The target is V-type ATP synthase subunit E from Angelakisella massiliensis, possibly a single domain of it: MNDINAILRKIDEDAKESAAAILKAGEENRDKILADYRAQAEKERQAILDSAKAQCEAMALRAASQAGIEERNKKLQTRRAAIDAAFAGAMKKLCGLSDEQKVALFTHLAVENITGDAELILNPADRASIGTALVAAIEKKLAAQSGRSPLAGAAVAVVEKTLGVRGAGPHVTLSKETGSFAGGFRLREGNVETNCTFEVLVSGAKEELEPEVSRILFENA

The starting binder is a nanobody: QVQLVESGGGSVQAGGSLRLSCAASGNISKFYTMGWFRQGPGKEREGVASINTGGGYIYYTDSVKGRFTISQDNAKNTIYLQMNSLKPEDTAMYFCAGKVPVRISGGIIVWKEYWGRGTQVTVSS

Structure prediction before any mutation:
């Protein structure tokens, strides 16, 4: 589990509407849909993170403006409690994403981080609810980047498995292993794992926005 | 790709000592944090000790405080875990790990975690 100690770390699905409108075969439709999904996922992802950042900034400013002189050895404790509450709220928003929003967000993050063949590890609930759809979405985006046909991606994956032949570029599989994180995913490539769990995403925003005292403690540790 | 290789495990009687080493194939200062994890029979992996490689901040889980010491040697690209006063409950596979923050688009930070293959420590009663 990531540390942190304590301590110490996000949307409407416009792309779904565009996806629902897709009945038309053709390269232009495929390209529009892929672009729409990526744009919507980036917008939704950024909106969640911006909201969490704004909430944390507001709380930090209030804590700083209340800092009179005080014998407050509790000053750090009070600021930490306020910051923790803001990040709990951000976590709750991320855990409240719909399945369609999760697939869009996780696909964007996974495609940006995959460098070779990888296993995708989800928590038990998300594995059951979106695991297959998420792998398919990731494979479709990876196929588009490598020049493989996205429409044939699932059929090609079945043929590749059956015949022992592989298409170009990295591939992702759904791990039978699950993790005990609240949301997000991990990508395993051999002995290296990329941690894209909601806990890490929220924690990274917290570190970027937290007051200099926290930074000094982390940097000097 | 950085590789982490543990060594120094083995069997020892309760009350004894062992020193684990984790040698990195690259510069350990690139890691934000390095540390040791362990997994006992039938148990989940748990963190044991960690060190922030740039600032020397050190963490220990409660069950090993006062008995275990983590340290680093940047010239050898190695971290160590000195384990004293070993108990049978310390029996586990011990893994070295290091993590690096990676900034991706949108200013988001994710963690890339590198793991060793582990070294067995067995403490007989």
């Amino acid at each position: 589990m990531n540390d942190i100690n304590a301590i110490l770390r996000k949307i409407d699905e416009d792309a779904k509407e565009s996806a629902a409108a897709i009945l038309k075969a053709g390269e232009e439709n495929r390209d529009k849909i892929l672009a729409d999904y990526r744009a919507q996922a980036e917008k939704e992802r950024q909106a969640i993170l911006d909201s969490a950042k704004a909430q944390c900034e507001a709380m930090a400013l209030r804590a700083a403006s209340q800092a009179g002189i005080e014998e407050r050895n509790k000053k750090l404790q009070t600021r930490r409690a306020a910051i923790d509450a803001a990040f709990a709220g951000a976590m709750k928003k991320l855990c409240g994403l719909s399945d369609e929003q999760k697939v869009a967000l996780f696909t964007h993050l996974a495609v940006e981080n995959i460098t070779g063949d990888a296993e995708l590890i989800l928590n038990p609930a998300d594995r059951a609810s979106i695991g297959t759809a998420l792998v398919a979405a990731i494979e479709k985006k990876l196929a588009a980047q490598s020049g493989r046909s996205p429409l044939a991606g699932a059929a090609v994956a079945v043929v590749e498995k059956t015949l022992g032949v592989r298409g170009a570029g990295p591939h992702v599989t759904l791990s039978k292993e699950t993790g005990s994180f609240a949301g997000g995913f991990r990508l395993r490539e051999g002995n290296v794992e990329t941690n894209c769990t909601f806990e890490v995403l929220v924690s990274g925003a917290k570190e970027e926005l937290e007051p200099e005292v926290s930074r000094i403690l982390f940097e000097n540790a | 790709q950085v590789q982490l290789v543990e060594s120094g495990g083995g069997s020892v009687q309760a009350g004894g000592s062992l020193r684990l080493s984790c040698a990195a194939s690259g510069n350990i200062s690139k890691f934000y944090t390095m540390g040791w994890f362990r997994q006992g029979p039938g148990k989940e992996r748990e963190g044991v000790a960690s060190i922030n490689t740039g600032g020397g901040y050190i963490y220990y889980t409660d069950s090993v405080k006062g008995r275990f010491t983590i340290s680093q040697d940047n010239a050898k690209n190695t971290i160590y875990l000195q384990m004293n006063s070993l108990k049978p409950e310390d029996t586990a596979m011990y893994f070295c790990a290091g993590k690096v923050p990676v900034r991706i688009s949108g200013g988001i930070i994710v963690w890339k975690e590198y793991w060793g293959r582990g070294t067995q420590v067995t403490v007989s009663s």

The starting site centers on a target strand. Binder W111, E113 and W115 pair backbone to backbone with target N195, E193 and N191, respectively, while earlier CDR3 residues reach the helices bearing target L49, E112 and G204. Numbering is sequential along each chain and follows no antibody scheme. All structures and changes in binding described here come from computation, not experiment. Each candidate makes one substitution in the current lead, initially the starting nanobody, and is compared with it.

## Candidate 1: I108→K

In CDR3, lysine replaces I108, which rests against target L49. The substitution is computed to be strongly unfavorable and is dropped. No reliable pose emerges, so new contacts cannot be assigned, but a charged group probably suits this hydrophobic spot poorly.

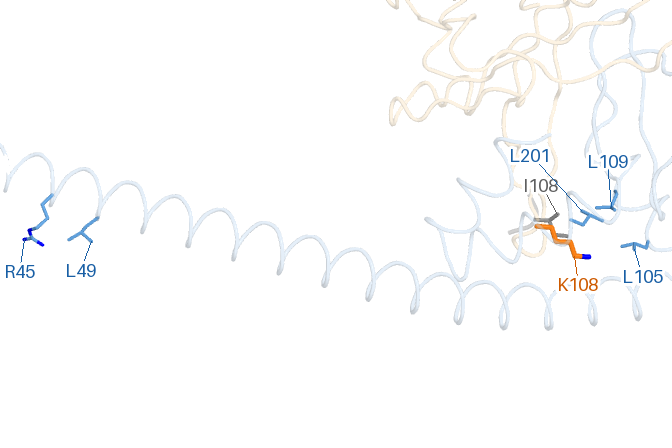
I108→K, with the old side chain in gray, the new one in orange, and target R45, L49, L105, L109 and L201 in blue. Here and below, any dashes link polar atoms that lie close in one sampled model; only those that persist from model to model count as bonds in the text.

## Candidate 2: W111→Q

CDR3 residue W111, which pairs with the backbone of target N195 and touches target V200, becomes glutamine. This candidate ranks better and becomes the current lead. Q111 keeps both interactions, and binder I108 gains contact with target L109. The indole appears unnecessary, and a slimmer side chain may let the loop settle more comfortably.

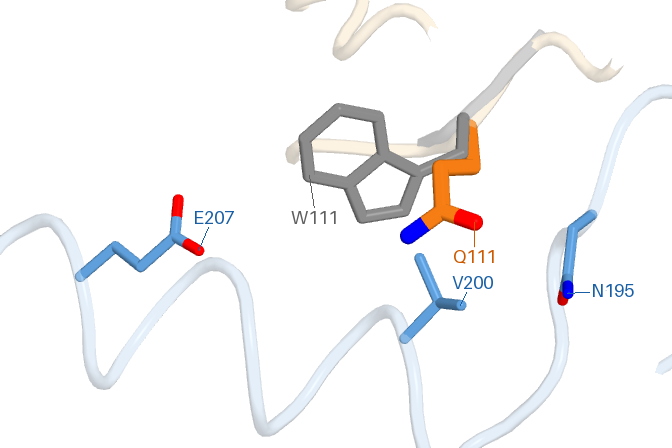
W111→Q beside target N195, V200 and E207.

## Candidate 3: E113→P

Proline replaces E113 in CDR3. The glutamate forms a salt bridge with target R186, hydrogen-bonds to target N195 and pairs with the backbone of target E193, whose like charge lies nearby. Predicted affinity decreases sharply, so E113 stays. The variant cannot be placed with confidence. Proline lacks both the carboxylate and a backbone NH, so it likely undermines the salt bridge and strand pairing together.

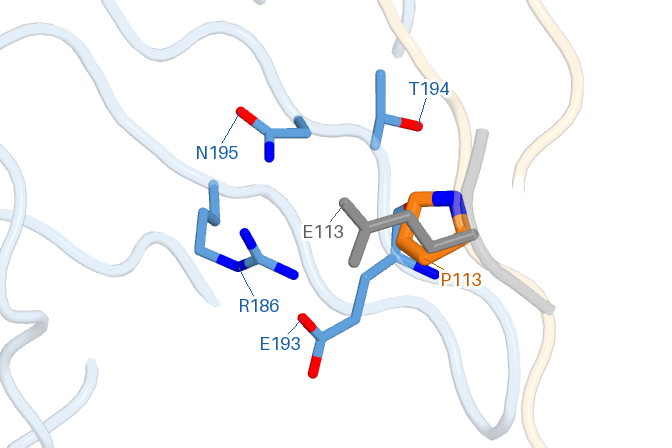
E113→P laid onto the current lead's pose, with target R186, E193, T194 and N195.

## Candidate 4: G106→S

Serine takes the place of G106, a CDR3 residue with no lasting target contact. The ranking is essentially unchanged, and glycine is retained. In a shifted pose, S106 hydrogen-bonds to target E112 through backbone and side chain, while binder S105 loses the same bonds. The interaction seems simply to move along the loop.

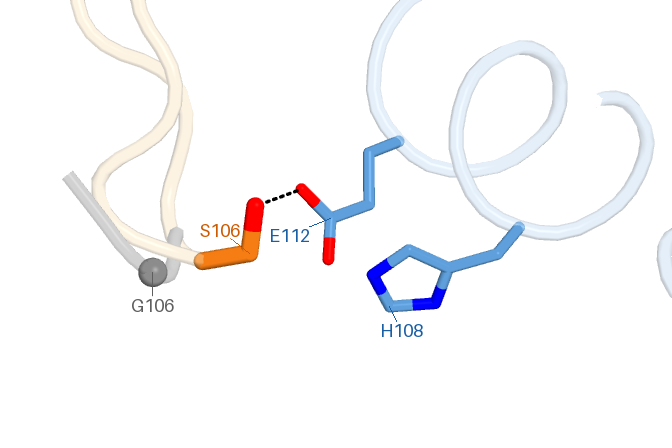
G106→S near target H108 and E112.

## Candidate 5: K99→L

K99, at the start of CDR3, has no persistent partner on the target and is changed to leucine. The substitution is predicted to stabilize the complex and is carried forward. The pose adjusts so that L99 and binder framework residue F37 both meet target F218 and A221, and binder E44 hydrogen-bonds to target S180. Binder R103 gives up a salt bridge to target E208, and binder Q111 leaves target V200. Nonpolar packing around the target's C-terminal end probably outweighs those losses.

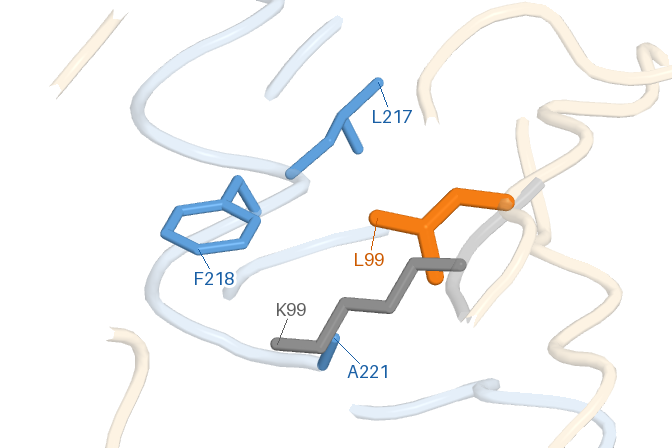
K99→L with target L217, F218 and A221.

## Candidate 6: I109→L

Binder I109 in CDR3, lying against target G204, is exchanged for leucine. The candidate comes out ahead in the prediction and is now the current lead. The leucine covers target V200 and S203 as well as G204, and binder R103 gains packing and a hydrogen bond to the backbone at target G204. Moving the branch point outward may give a closer fit to the helix surface that glycine leaves open.

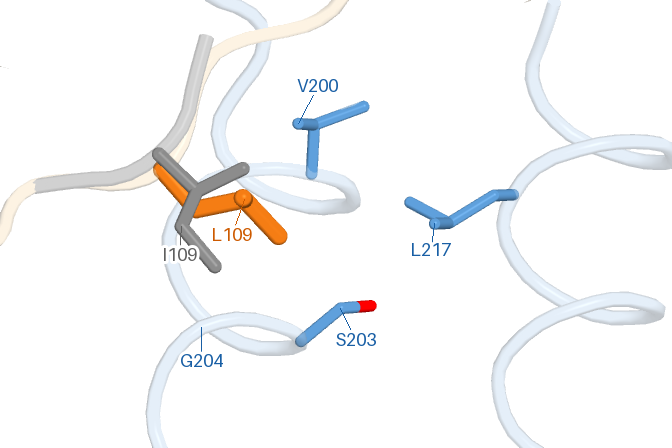
I109→L alongside target V200, S203, G204 and L217.

## Candidate 7: L99→H

Histidine replaces binder L99, which contacts target F218 and A221. It ranks far worse, and leucine is kept. H99 finds no stable contact, binder F37 loses those same target residues, and binder Y32 leaves target S214. With lysine also behind leucine, the likely lesson is that this position needs a nonpolar side chain to hold the cluster together.

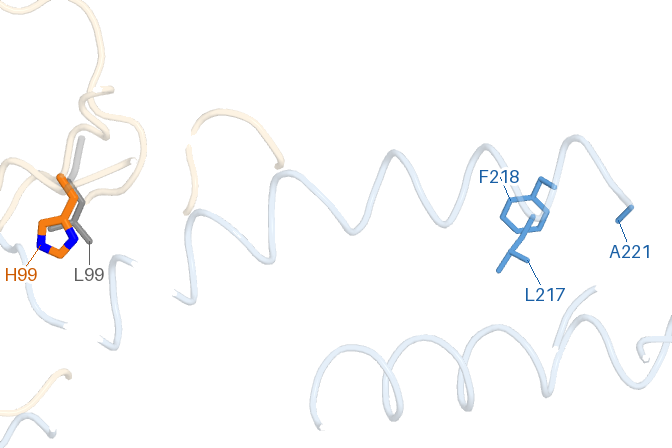
L99→H with target L217, F218 and A221.

## Candidate 8: E113→S

Binder E113 is shortened to serine. In the current lead, the glutamate retains its polar interactions and also lies against target E193, N195 and A221. The change is predicted to destabilize the complex greatly and is set aside. S113 keeps the strand pairing and adds a hydrogen bond to the backbone of target E193, but no longer reaches target R186 or N195. Hydrogen bonds from binder V2, E44 and Y59 also disappear. Relieving the like-charge pairing apparently cannot repay the loss of the carboxylate's partners.

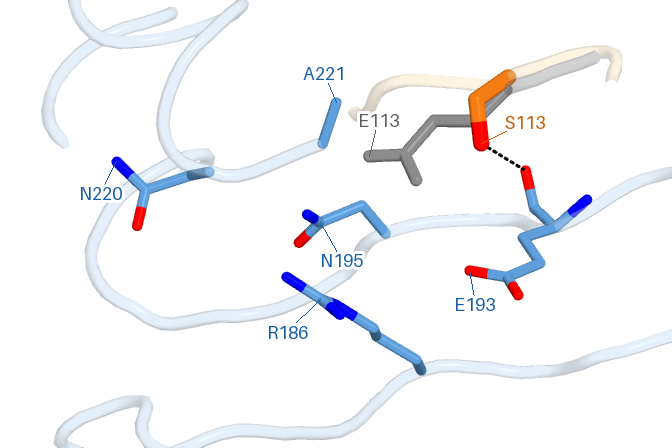
E113→S among target R186, E193, N195, N220 and A221.

## Candidate 9: Y59→D

Y59 in CDR2 lies across target R215, F218 and E219 and hydrogen-bonds to E219. With aspartate there, predicted affinity decreases, so tyrosine remains. D59 makes no sustained contact, and the pose moves, costing binder V2, Y32 and F37 interactions while binder R103 and L109 pick up target E208. Aspartate is probably too short to cover the helix and may be repelled by target E219.

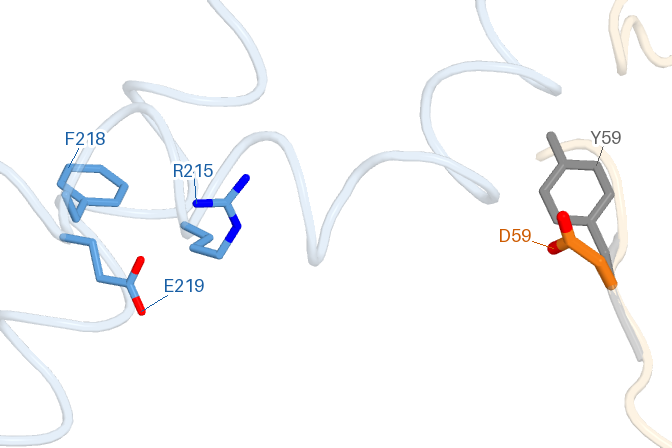
Y59→D facing target R215, F218 and E219.

## Candidate 10: Q111→Y

Tyrosine replaces binder Q111, which pairs with target N195 and by now also hydrogen-bonds to the backbone of target L217. The candidate falls far behind in the prediction and is not kept. Y111 preserves the pairing and touches target V200 and L217, but the side-chain hydrogen bond is gone. Among other rearrangements, binder L99 trades target A221 for L217, and binder P101 loses target L217. Since tryptophan also trails glutamine, aromatic bulk may crowd this position.

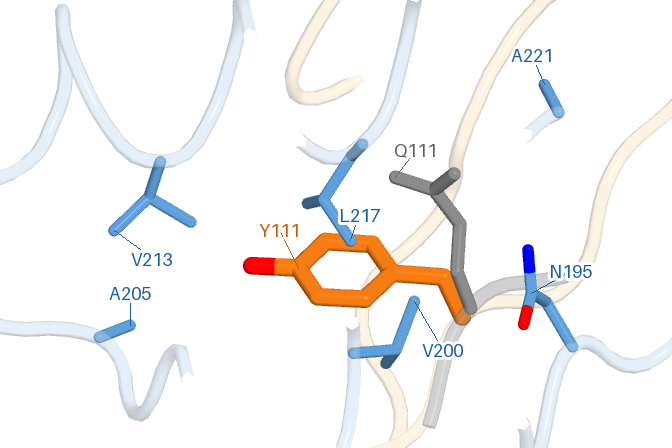
Q111→Y amid target N195, V200, A205, V213, L217 and A221.

## Candidate 11: E113→T

Binder E113, the partner of target R186, E193 and N195, becomes threonine. This is computed to be highly unfavorable, and the current lead stands. T113 retains only the backbone pairing with target E193, and new contacts from binder K112 and W115 come with losses at V2, E44 and P101. Threonine generally suits strands, so this result, alongside serine and proline, suggests that glutamate's charge and reach are what matter.

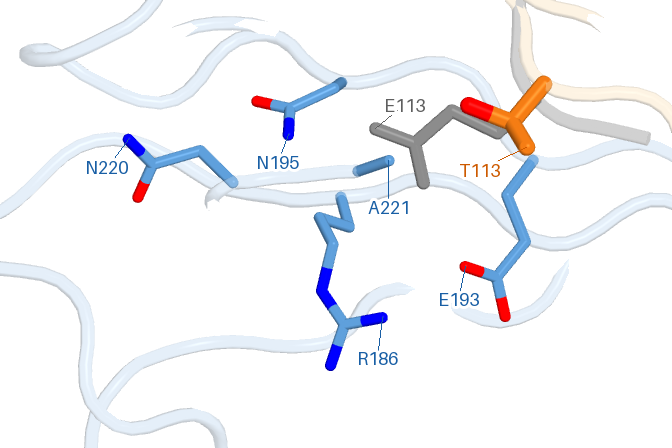
E113→T among target R186, E193, N195, N220 and A221.

## Candidate 12: Y32→F

Y32 in CDR1 sits against target L209 and S214 and hydrogen-bonds to the L209 backbone. Changing it to phenylalanine leaves predicted affinity about the same, and tyrosine stays. F32 keeps the packing without the hydrogen bond, suggesting that the ring does most of the work.

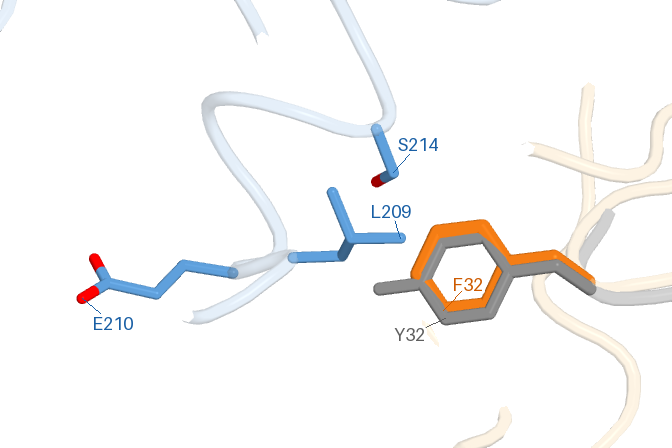
Y32→F next to target L209, E210 and S214.

## Candidate 13: G35→Y

Tyrosine is introduced at G35, a CDR1 residue that only grazes target F218. The candidate ranks much worse and is discarded. Y35 gains no consistent contact, and in the altered pose binder F37 loses target F218 and A221 while binder Y32 loses target S214. Binder R103 and Q111 regain target E208 and V200, respectively. The added ring plausibly fills space that target F218 needs.

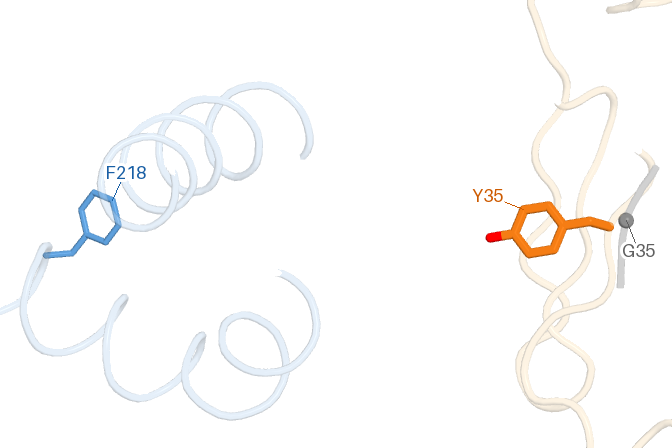
G35→Y and target F218.

## Candidate 14: G35→L

The same binder glycine, at the edge of target F218, becomes leucine. The substitution is predicted to destabilize the complex severely, so G35 is retained. L35 does not engage the target steadily, the pose shifts, and binder V2, Y32 and F37 lose contacts as R103 bridges to target E208. An aliphatic and an aromatic side chain behave alike here, which points to lack of room.

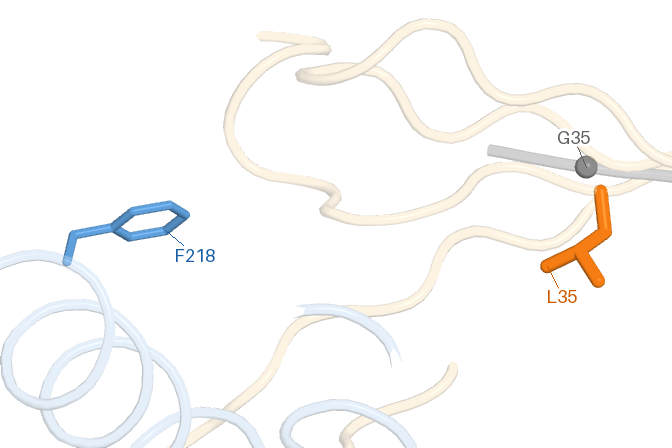
G35→L and target F218.

## Candidate 15: S50→D

S50 in CDR2, which touches target F218, is replaced by aspartate. Predicted affinity decreases steeply, and serine is kept. D50 has no steady partner, and the binder repositions, losing the packing of its Y32 on target S214 and its F37 on target F218 and A221. The salt bridge from binder R103 to target E208 returns. Burying a carboxylate against a phenyl ring is probably too costly.

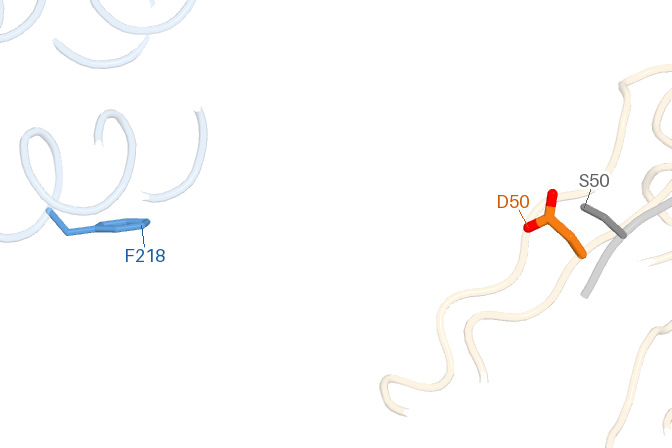
S50→D and target F218.

## The resulting design

The best design overall combines W111→Q, K99→L and I109→L: QVQLVESGGGSVQAGGSLRLSCAASGNISKFYTMGWFRQGPGKEREGVASINTGGGYIYYTDSVKGRFTISQDNAKNTIYLQMNSLKPEDTAMYFCAGLVPVRISGGILVQKEYWGRGTQVTVSS

It ranks far better than the starting nanobody, and its interface is predicted with confidence.

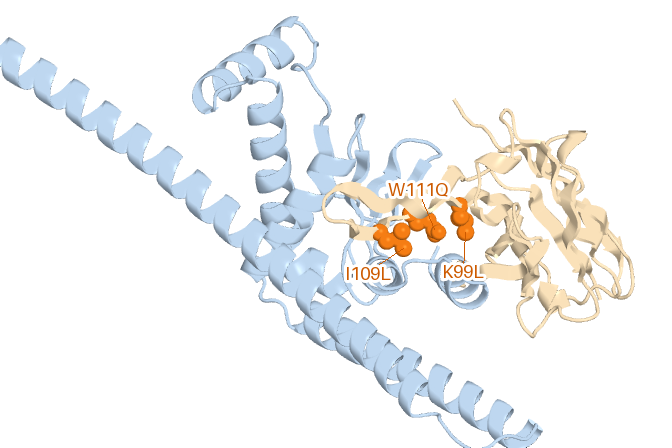
The whole final complex, with the target in pale blue, the binder in pale orange and side chains that differ from the start as orange spheres.

## What this target wants

The predictions favor a binder that pairs with the target backbone from N191 to N195 while enclosing target F218. Along the strand, they favor glutamate at binder position 113, reaching target R186 and N195, and glutamine over an aromatic residue at 111. On the neighboring helices, binder position 109 does better with leucine than isoleucine, and 108 with isoleucine than lysine.

Around target F218, the preferred binder surface is uncharged: L99 and F37 for hydrophobic packing, Y59 along the helix, a small S50, and G35 apparently leaving room. Either tyrosine or phenylalanine serves at binder position 32.

The predictions argue against bulk at binder position 35, aspartate at 50 or 59, lysine or histidine at 99, and proline or short hydroxyl side chains at 113. They also caution against judging a design by one new contact: the salt bridge from binder R103 to target E208 repeatedly appears in lower-ranked candidates that have given up packing on target F218.